# A minibinder for ferrous iron transporter A

The target, ferrous iron transporter A from Legionellales: MVNITELVQGDKVRLTSFGSTDMQYRRRLLSLGVTCGTEFSVVRLAPLGCPIQIEVRGTALTLRKEEANQLVLEYV

The starting binder, a helical protein of 80 residues: SLLSEAEIAAKAEKMANEVLGDQESALKAYMAAGGKAGPSEEDQYIMDLANFFQRDVLPNFAAWKRDLVATIIEMIREEQ

Here is the predicted structure of the unmutated complex.
Amino acid sequence: MVNITELVQGDKVRLTSFGSTDMQYRRRLLSLGVTCGTEFSVVRLAPLGCPIQIEVRGTALTLRKEEANQLVLEYV
Amino acid sequence: SLLSEAEIAAKAEKMANEVLGDQESALKAYMAAGGKAGPSEEDQYIMDLANFFQRDVLPNFAAWKRDLVATIIEMIREEQ
């Protein structure tokens, strides 16, 4: 189990659960095709670690640390 | 309290349709802006949504919606 704030550029992880994230945030992730079992890699961390840019199926997506830090992840 | 299987399915279908609506709205907004994103974080999100919808959802709509509904059902079950 790993938290998104522990990741560095190039890490690859899988979403195992939405955890305690709020429903509006989950809706935004679902809209971007991020579901349980989705694998993604960290492409870029902004200077202060937010926002976090990930890649899902070749598409770059931007996450906010405050919303994403409750996601339950595992290293792939 | 616990939802029945029918209530879970109905809730999941409703949420799936809301997700699809968000994607469609993002595509419409992106096209209205000339198919390009402005500099803001929200502008980038709209572009990401529009691109995902066009590239991954529309070509395989039935399969994508089925998987989305299944994911939402599991999410609802974990919450209760």

The site centers on a helical stretch of the target that offers both nonpolar side chains (Met23, Leu30, Leu32) and positive charges (Arg26, Arg27, Arg28), along with Ser31. Nearby target loops supply Phe18, Gly33, Thr35 and Arg64, and a strand adds Thr59 and Leu61. Binder helices 1, 2 and 3 all reach this surface.

Nothing here is measured in a laboratory: the structures and all effects on binding are a model's predictions. Each candidate makes one swap in the template, the best design up to that point, and is compared with it. Residues belong to the binder unless marked as the target's.

## The contact faces of binder helices 1 and 2

What does p.Glu41Phe do in helix 2? It is computed to be neutral. Glu41 forms a salt bridge with target Arg64, while the phenylalanine rests against target Thr62 and Arg64. The new packing may roughly repay the lost charge pair, and the template keeps Glu41.

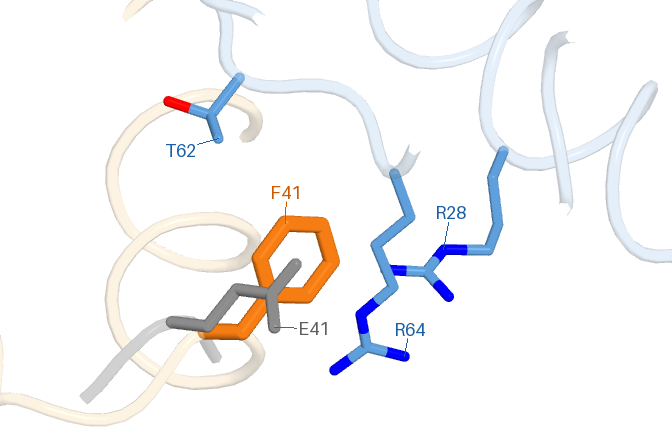
The swap p.Glu41Phe with target Arg28, Thr62 and Arg64, showing the old side chain in gray, the new one in orange and target residues in blue. In every panel, a dashed line is a polar contact in that particular model; some don't hold up in repeat predictions, and the text doesn't count them.

How does p.Leu49Asp, farther along helix 2, compare? The result is a predicted loss, so Leu49 stays. Leucine lies against target Ser31 and Leu32, whereas the aspartate candidate cannot be placed reliably, leaving its contacts unknown. A plausible cost is that of pulling a carboxylate out of water to sit beside a nonpolar side chain.

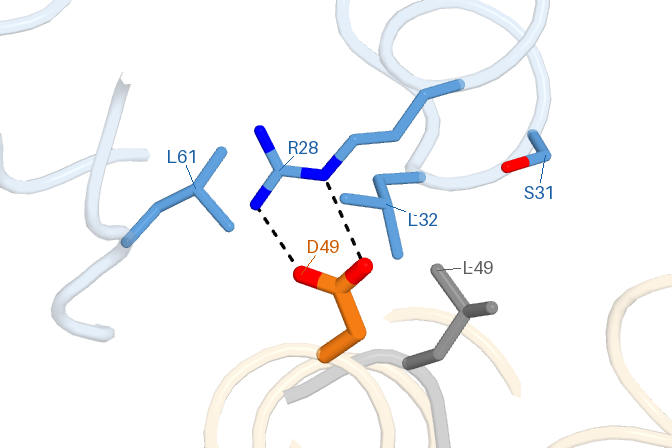
The swap p.Leu49Asp with target Arg28, Ser31, Leu32 and Leu61.

What follows from p.Glu18Gln in helix 1? It brings a predicted gain, and this candidate becomes the template. Glu18 both leans on target Arg27 and pairs with its charge; the neutral amide keeps only the packing. Elsewhere, Phe52 now reaches target Arg57, and Trp64 settles against target Gly33 and Thr35. The benefit may come from this altered seating, and the salt bridge appears dispensable.

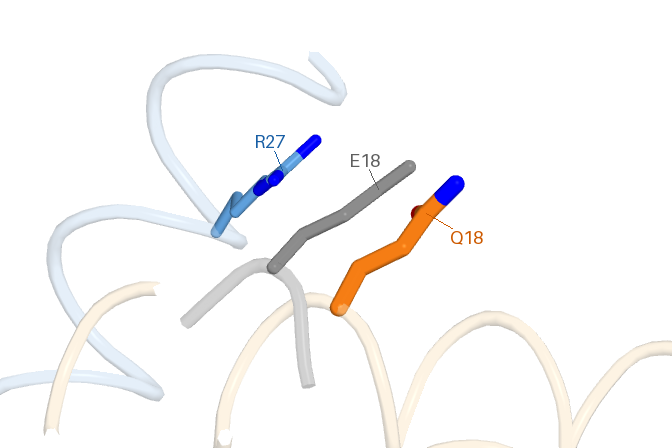
The swap p.Glu18Gln beside target Arg27.

## Around the target's Gly33 and Thr35

What is the effect of p.Trp64Asn in helix 3? It is computed to be unfavorable and is set aside. The broad indole covers target Gly33 and Thr35, but asparagine only grazes target Gly33 and Arg57. Thr71 also loses its packing against target Phe18 and Cys36 and its hydrogen bond to the latter's backbone. The large ring may therefore help position this part of helix 3.

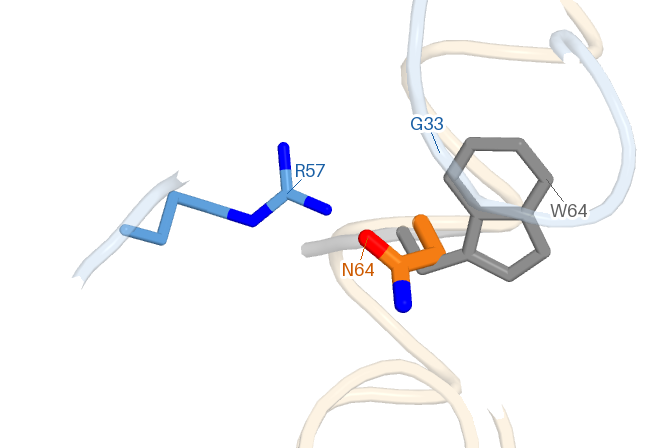
The swap p.Trp64Asn near target Gly33 and Arg57, with the old binder overlaid on the new pose.

Does p.Phe52Tyr, which adds a ring hydroxyl in helix 2, make a difference? Little change is predicted, and Phe52 stays. Both rings contact target Leu32 and Gly33, but tyrosine exchanges target Arg57 for target Ser31. Gln23 stops packing against that serine, and Trp64 lifts off the loop. Since this carries no clear penalty, Trp64's own contacts cannot fully explain the previous result.

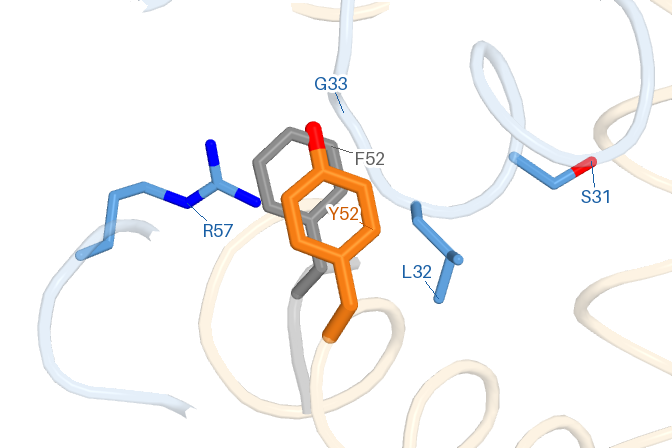
The swap p.Phe52Tyr with target Ser31, Leu32, Gly33 and Arg57.

And p.Phe52His, a smaller, more polar ring? This too is computed to be neutral, leaving the template as it is. Histidine retains the packing against target Leu32 and Gly33 and hydrogen-bonds to the glycine's backbone. It no longer reaches target Arg57, which pairs with Asp56, while Trp64 leaves target Thr35. Position 52 seems to accept rings of differing polarity.

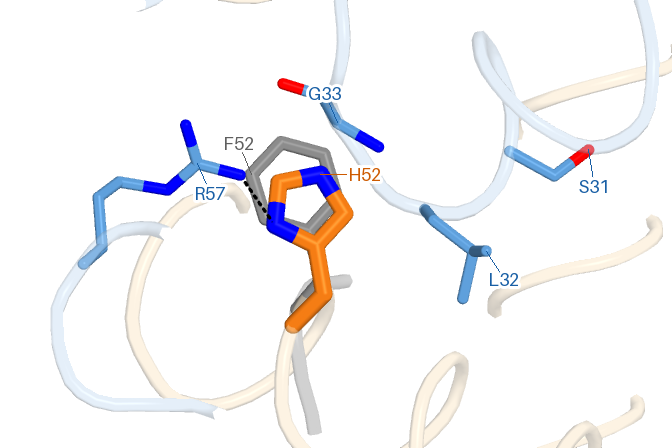
The swap p.Phe52His with target Ser31, Leu32, Gly33 and Arg57.

How does p.Thr71Glu in helix 3 fare? The prediction is about level, and Thr71 is kept. Threonine nestles among target Phe18, Thr35 and Cys36 and hydrogen-bonds to the cysteine's backbone; glutamate holds only target Thr35. Phe52 also leaves target Arg57, and Trp64 leaves the loop. The contacts do not explain why this costs so little.

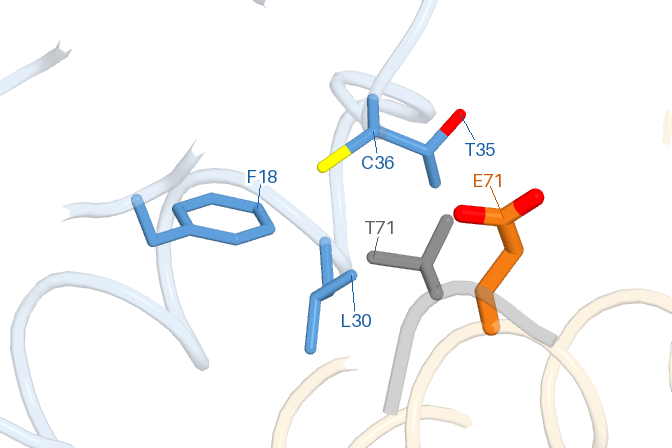
The swap p.Thr71Glu among target Phe18, Leu30, Thr35 and Cys36.

What comes of p.Glu74Gln, a turn farther along? It is computed to be favorable and joins Gln18 in the template. Glu74 has no lasting contact with the target, whereas glutamine hydrogen-bonds to the backbone of target Thr16 and lies against target Cys36. An amide can donate a hydrogen bond and sheds water more readily than a carboxylate, which probably suits this uncharged spot.

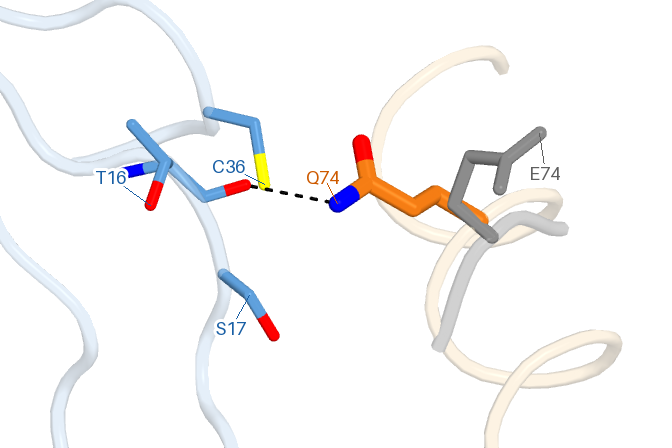
The swap p.Glu74Gln near target Thr16, Ser17 and Cys36.

Where does p.Thr71Leu stand against this template? It gives a predicted loss and is dropped. Threonine here touches target Phe18, Leu30, Thr35 and Cys36, with its backbone hydrogen bond intact; leucine touches only target Thr35. Phe52 and Trp64 give up the same contacts as with Glu71, although Met15 gains target Arg27 and Ile72 gains target Leu30. Because glutamate also forfeits the hydrogen bond, that alone cannot be the cause. Leucine's branched bulk may be harder to accommodate.

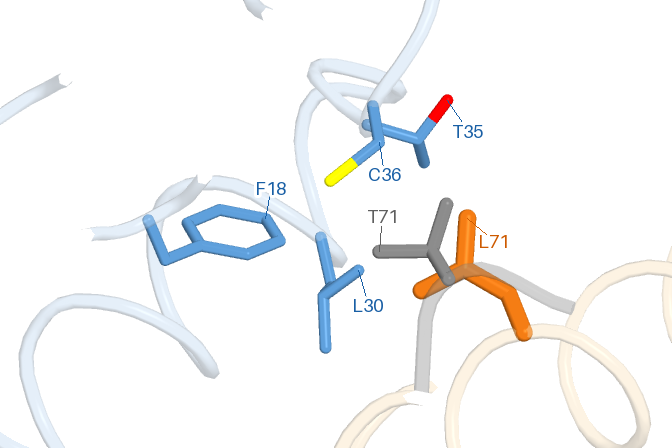
The swap p.Thr71Leu among target Phe18, Leu30, Thr35 and Cys36.

## The target's arginines

What happens with p.Asp22Gly in helix 1? Predicted binding hardly moves, and Asp22 remains. Its salt bridge to target Arg27 disappears with the side chain, but Gln18 picks up a hydrogen bond to the same arginine, perhaps compensating.

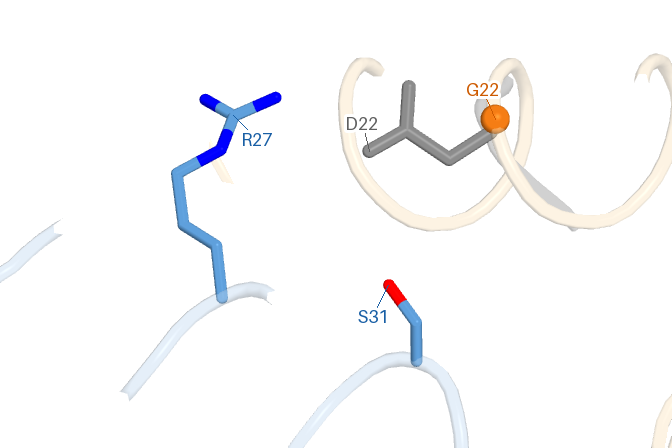
The swap p.Asp22Gly beside target Arg27 and Ser31.

What about p.Glu42Asp, which shortens an acid in helix 2? It brings neither a predicted gain nor a loss, so Glu42 stays. Glutamate reaches target Arg28, while aspartate finds no stable partner. That salt bridge seems to add little, as is common where water competes for the charges.

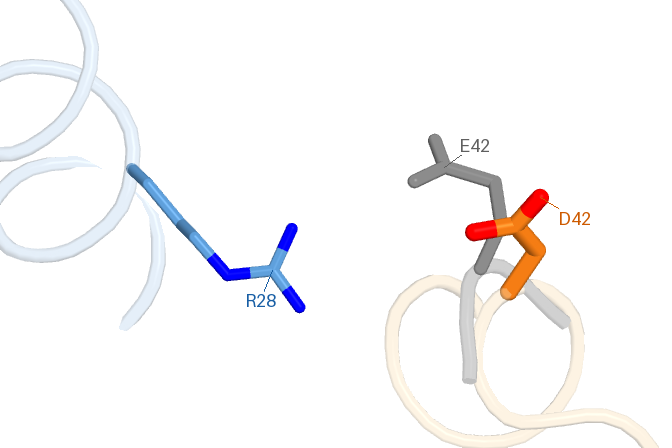
The swap p.Glu42Asp beside target Arg28.

How does the neighboring p.Glu41Gln turn out? It is computed to be neutral and is not carried forward. Glutamine gives up the salt bridge to target Arg64 without any steady replacement. Together with the phenylalanine candidate, this suggests a simpler reading of position 41: neither the charge pair nor the packing matters much.

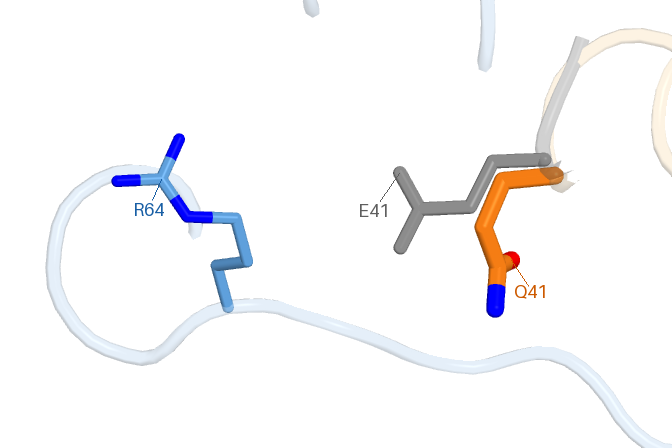
The swap p.Glu41Gln beside target Arg64.

## The target's helix and the segment before it

What does p.Met75Glu do in helix 3? It causes a large predicted loss, and Met75 is retained. Methionine fits against target Phe18, Met23 and Arg26. Glutamate still touches the phenylalanine and forms a salt bridge with the arginine, but loses target Met23. Phe52 parts from target Arg57 and Trp64 from the loop, while Met15 gains target Arg27. A charge in this largely nonpolar patch probably costs far more than the salt bridge returns.

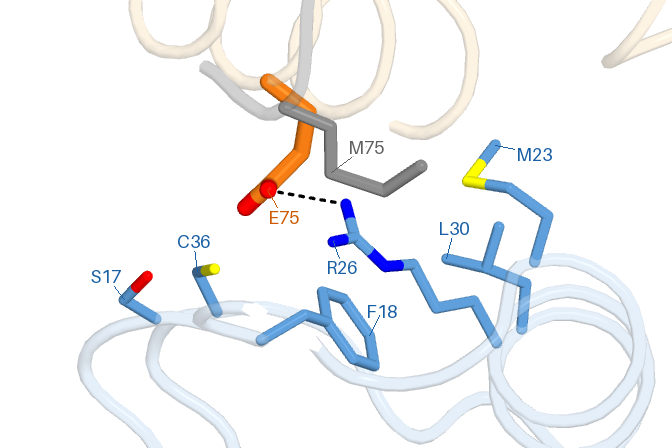
The swap p.Met75Glu amid target residues including Phe18, Met23 and Arg26.

What is the verdict on p.Glu78Ser, near the end of helix 3? The swap is computed to be unfavorable, so Glu78 stays. Glutamate hydrogen-bonds to target Ser17, on a strand, and the replacement makes no persistent contact. Serine is presumably too short to span the gap.

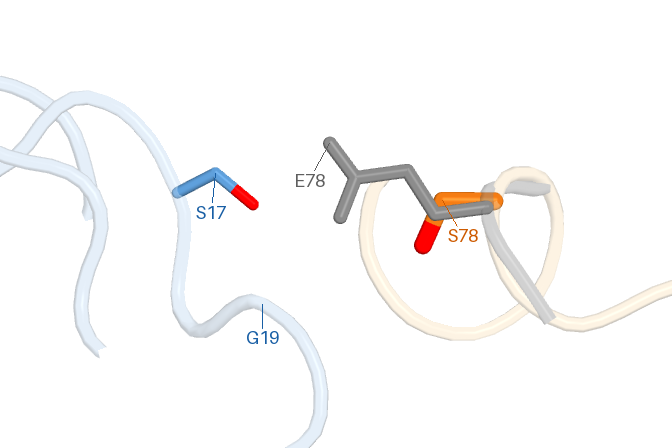
The swap p.Glu78Ser near target Ser17 and Gly19.

How does helix 1 take p.Gln23Tyr? The predicted loss is large, and the template keeps Gln23. Both side chains rest on target Ser31 and hydrogen-bond to its backbone, so the local contacts do not account for it. However, Val19 loses target Leu30 and Phe52 loses target Arg57, suggesting that the rigid ring nudges the binder out of place.

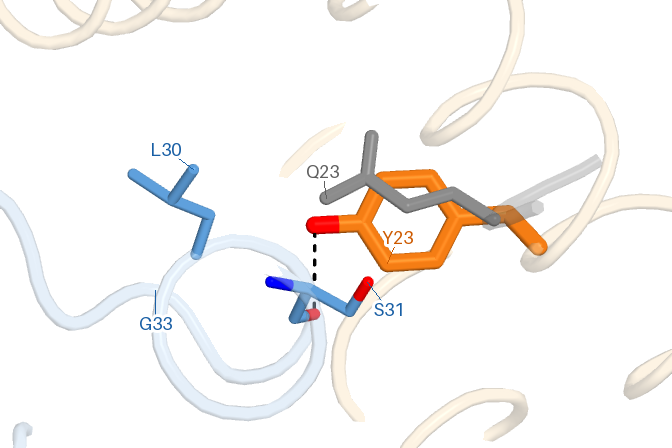
The swap p.Gln23Tyr with target Leu30, Ser31 and Gly33.

What results from p.Leu49Val in helix 2? A predicted gain puts Val49 in the template. Valine meets target Ser31 and Leu32 just as leucine does, and the only other difference is that Val19 leaves that serine. The contacts offer no clear explanation. Given the aspartate result, the position may prefer a side chain that is both compact and nonpolar.

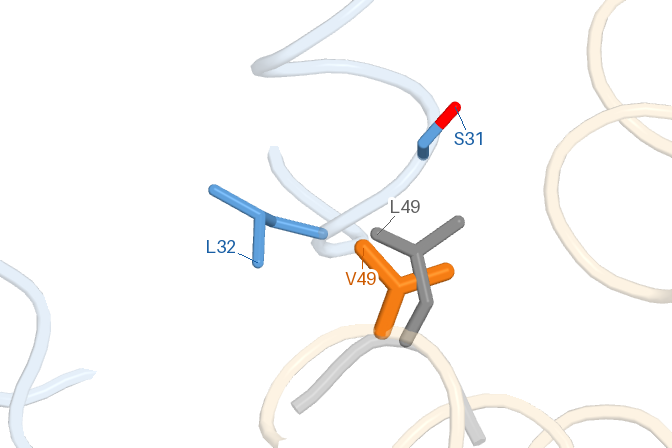
The swap p.Leu49Val against target Ser31 and Leu32.

## Along binder helices 3 and 1

Does p.Glu79Asp, at the tip of helix 3, shift the prediction? It is computed to be neutral, and Glu79 stays. Either acid forms a salt bridge with target Arg26, whose long, flexible side chain can probably absorb the difference in reach.

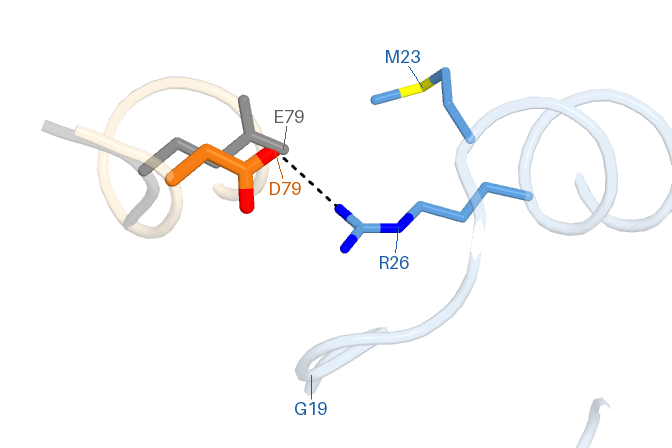
The swap p.Glu79Asp near target Gly19, Met23 and Arg26.

What of p.Asp67Glu, which lengthens an acid earlier in that helix? No appreciable change is predicted, so Asp67 remains. Aspartate merely brushes target Thr35, whereas glutamate packs against it, hydrogen-bonds to it and pairs with target Arg57. The costs of shedding water and ordering a longer side chain may cancel these additions.

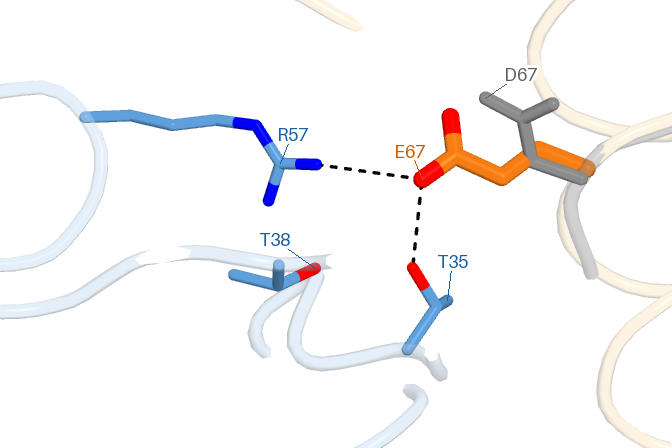
The swap p.Asp67Glu near target Thr35, Thr38 and Arg57.

How does p.Met15Phe in helix 1 compare? The prediction is roughly a tie, and Met15 is kept. Methionine contacts target Met23, and phenylalanine extends that packing to target Arg27. Either nonpolar side chain seems sufficient here.

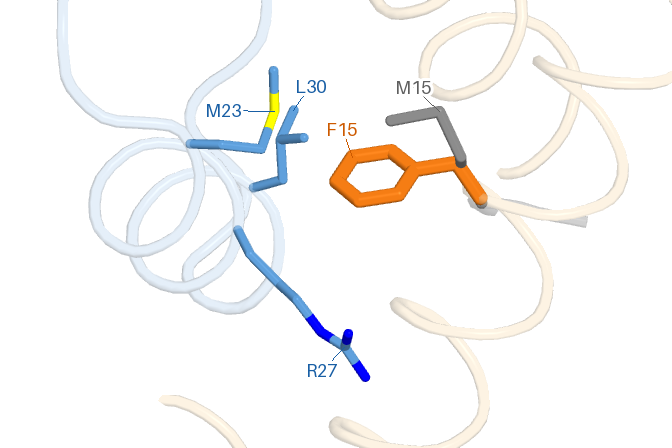
The swap p.Met15Phe with target Met23, Arg27 and Leu30.

## The whole interface

The best design is p.Glu18Gln + p.Leu49Val + p.Glu74Gln, a large predicted gain over the start, with a confidently modelled interface.

Its sequence: SLLSEAEIAAKAEKMANQVLGDQESALKAYMAAGGKAGPSEEDQYIMDVANFFQRDVLPNFAAWKRDLVATIIQMIREEQ

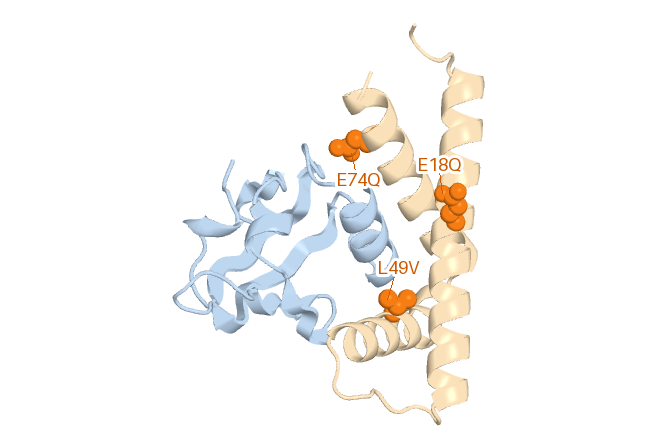
The final complex, with the target in pale blue, the binder in pale orange and side chains that differ from the start as orange spheres.

The predictions favor nonpolar packing along the target's helix: methionine at binder position 75 against target Phe18 and Met23, and a compact valine at 49 against target Ser31 and Leu32. Beside the target's loop, they prefer tryptophan to asparagine at 64 and threonine to leucine at 71, where glutamate is also tolerated. Phenylalanine, tyrosine and histidine all serve at 52.

Among polar side chains, they favor glutamine at 18 against target Arg27, at 23 by the backbone of target Ser31, and at 74 by the backbone of target Thr16, plus a glutamate at 78 that reaches target Ser17. The salt bridges from binder positions 22, 41 and 42 each appear expendable, and adding one at 67 brings no clear predicted gain.

Above all, the predictions argue against an acid at 75 or a bulky tyrosine at 23, and less strongly against an acid at 49 or a short serine at 78. On this arginine-rich surface, they favor a close fit and well-placed amides over extra charge pairs.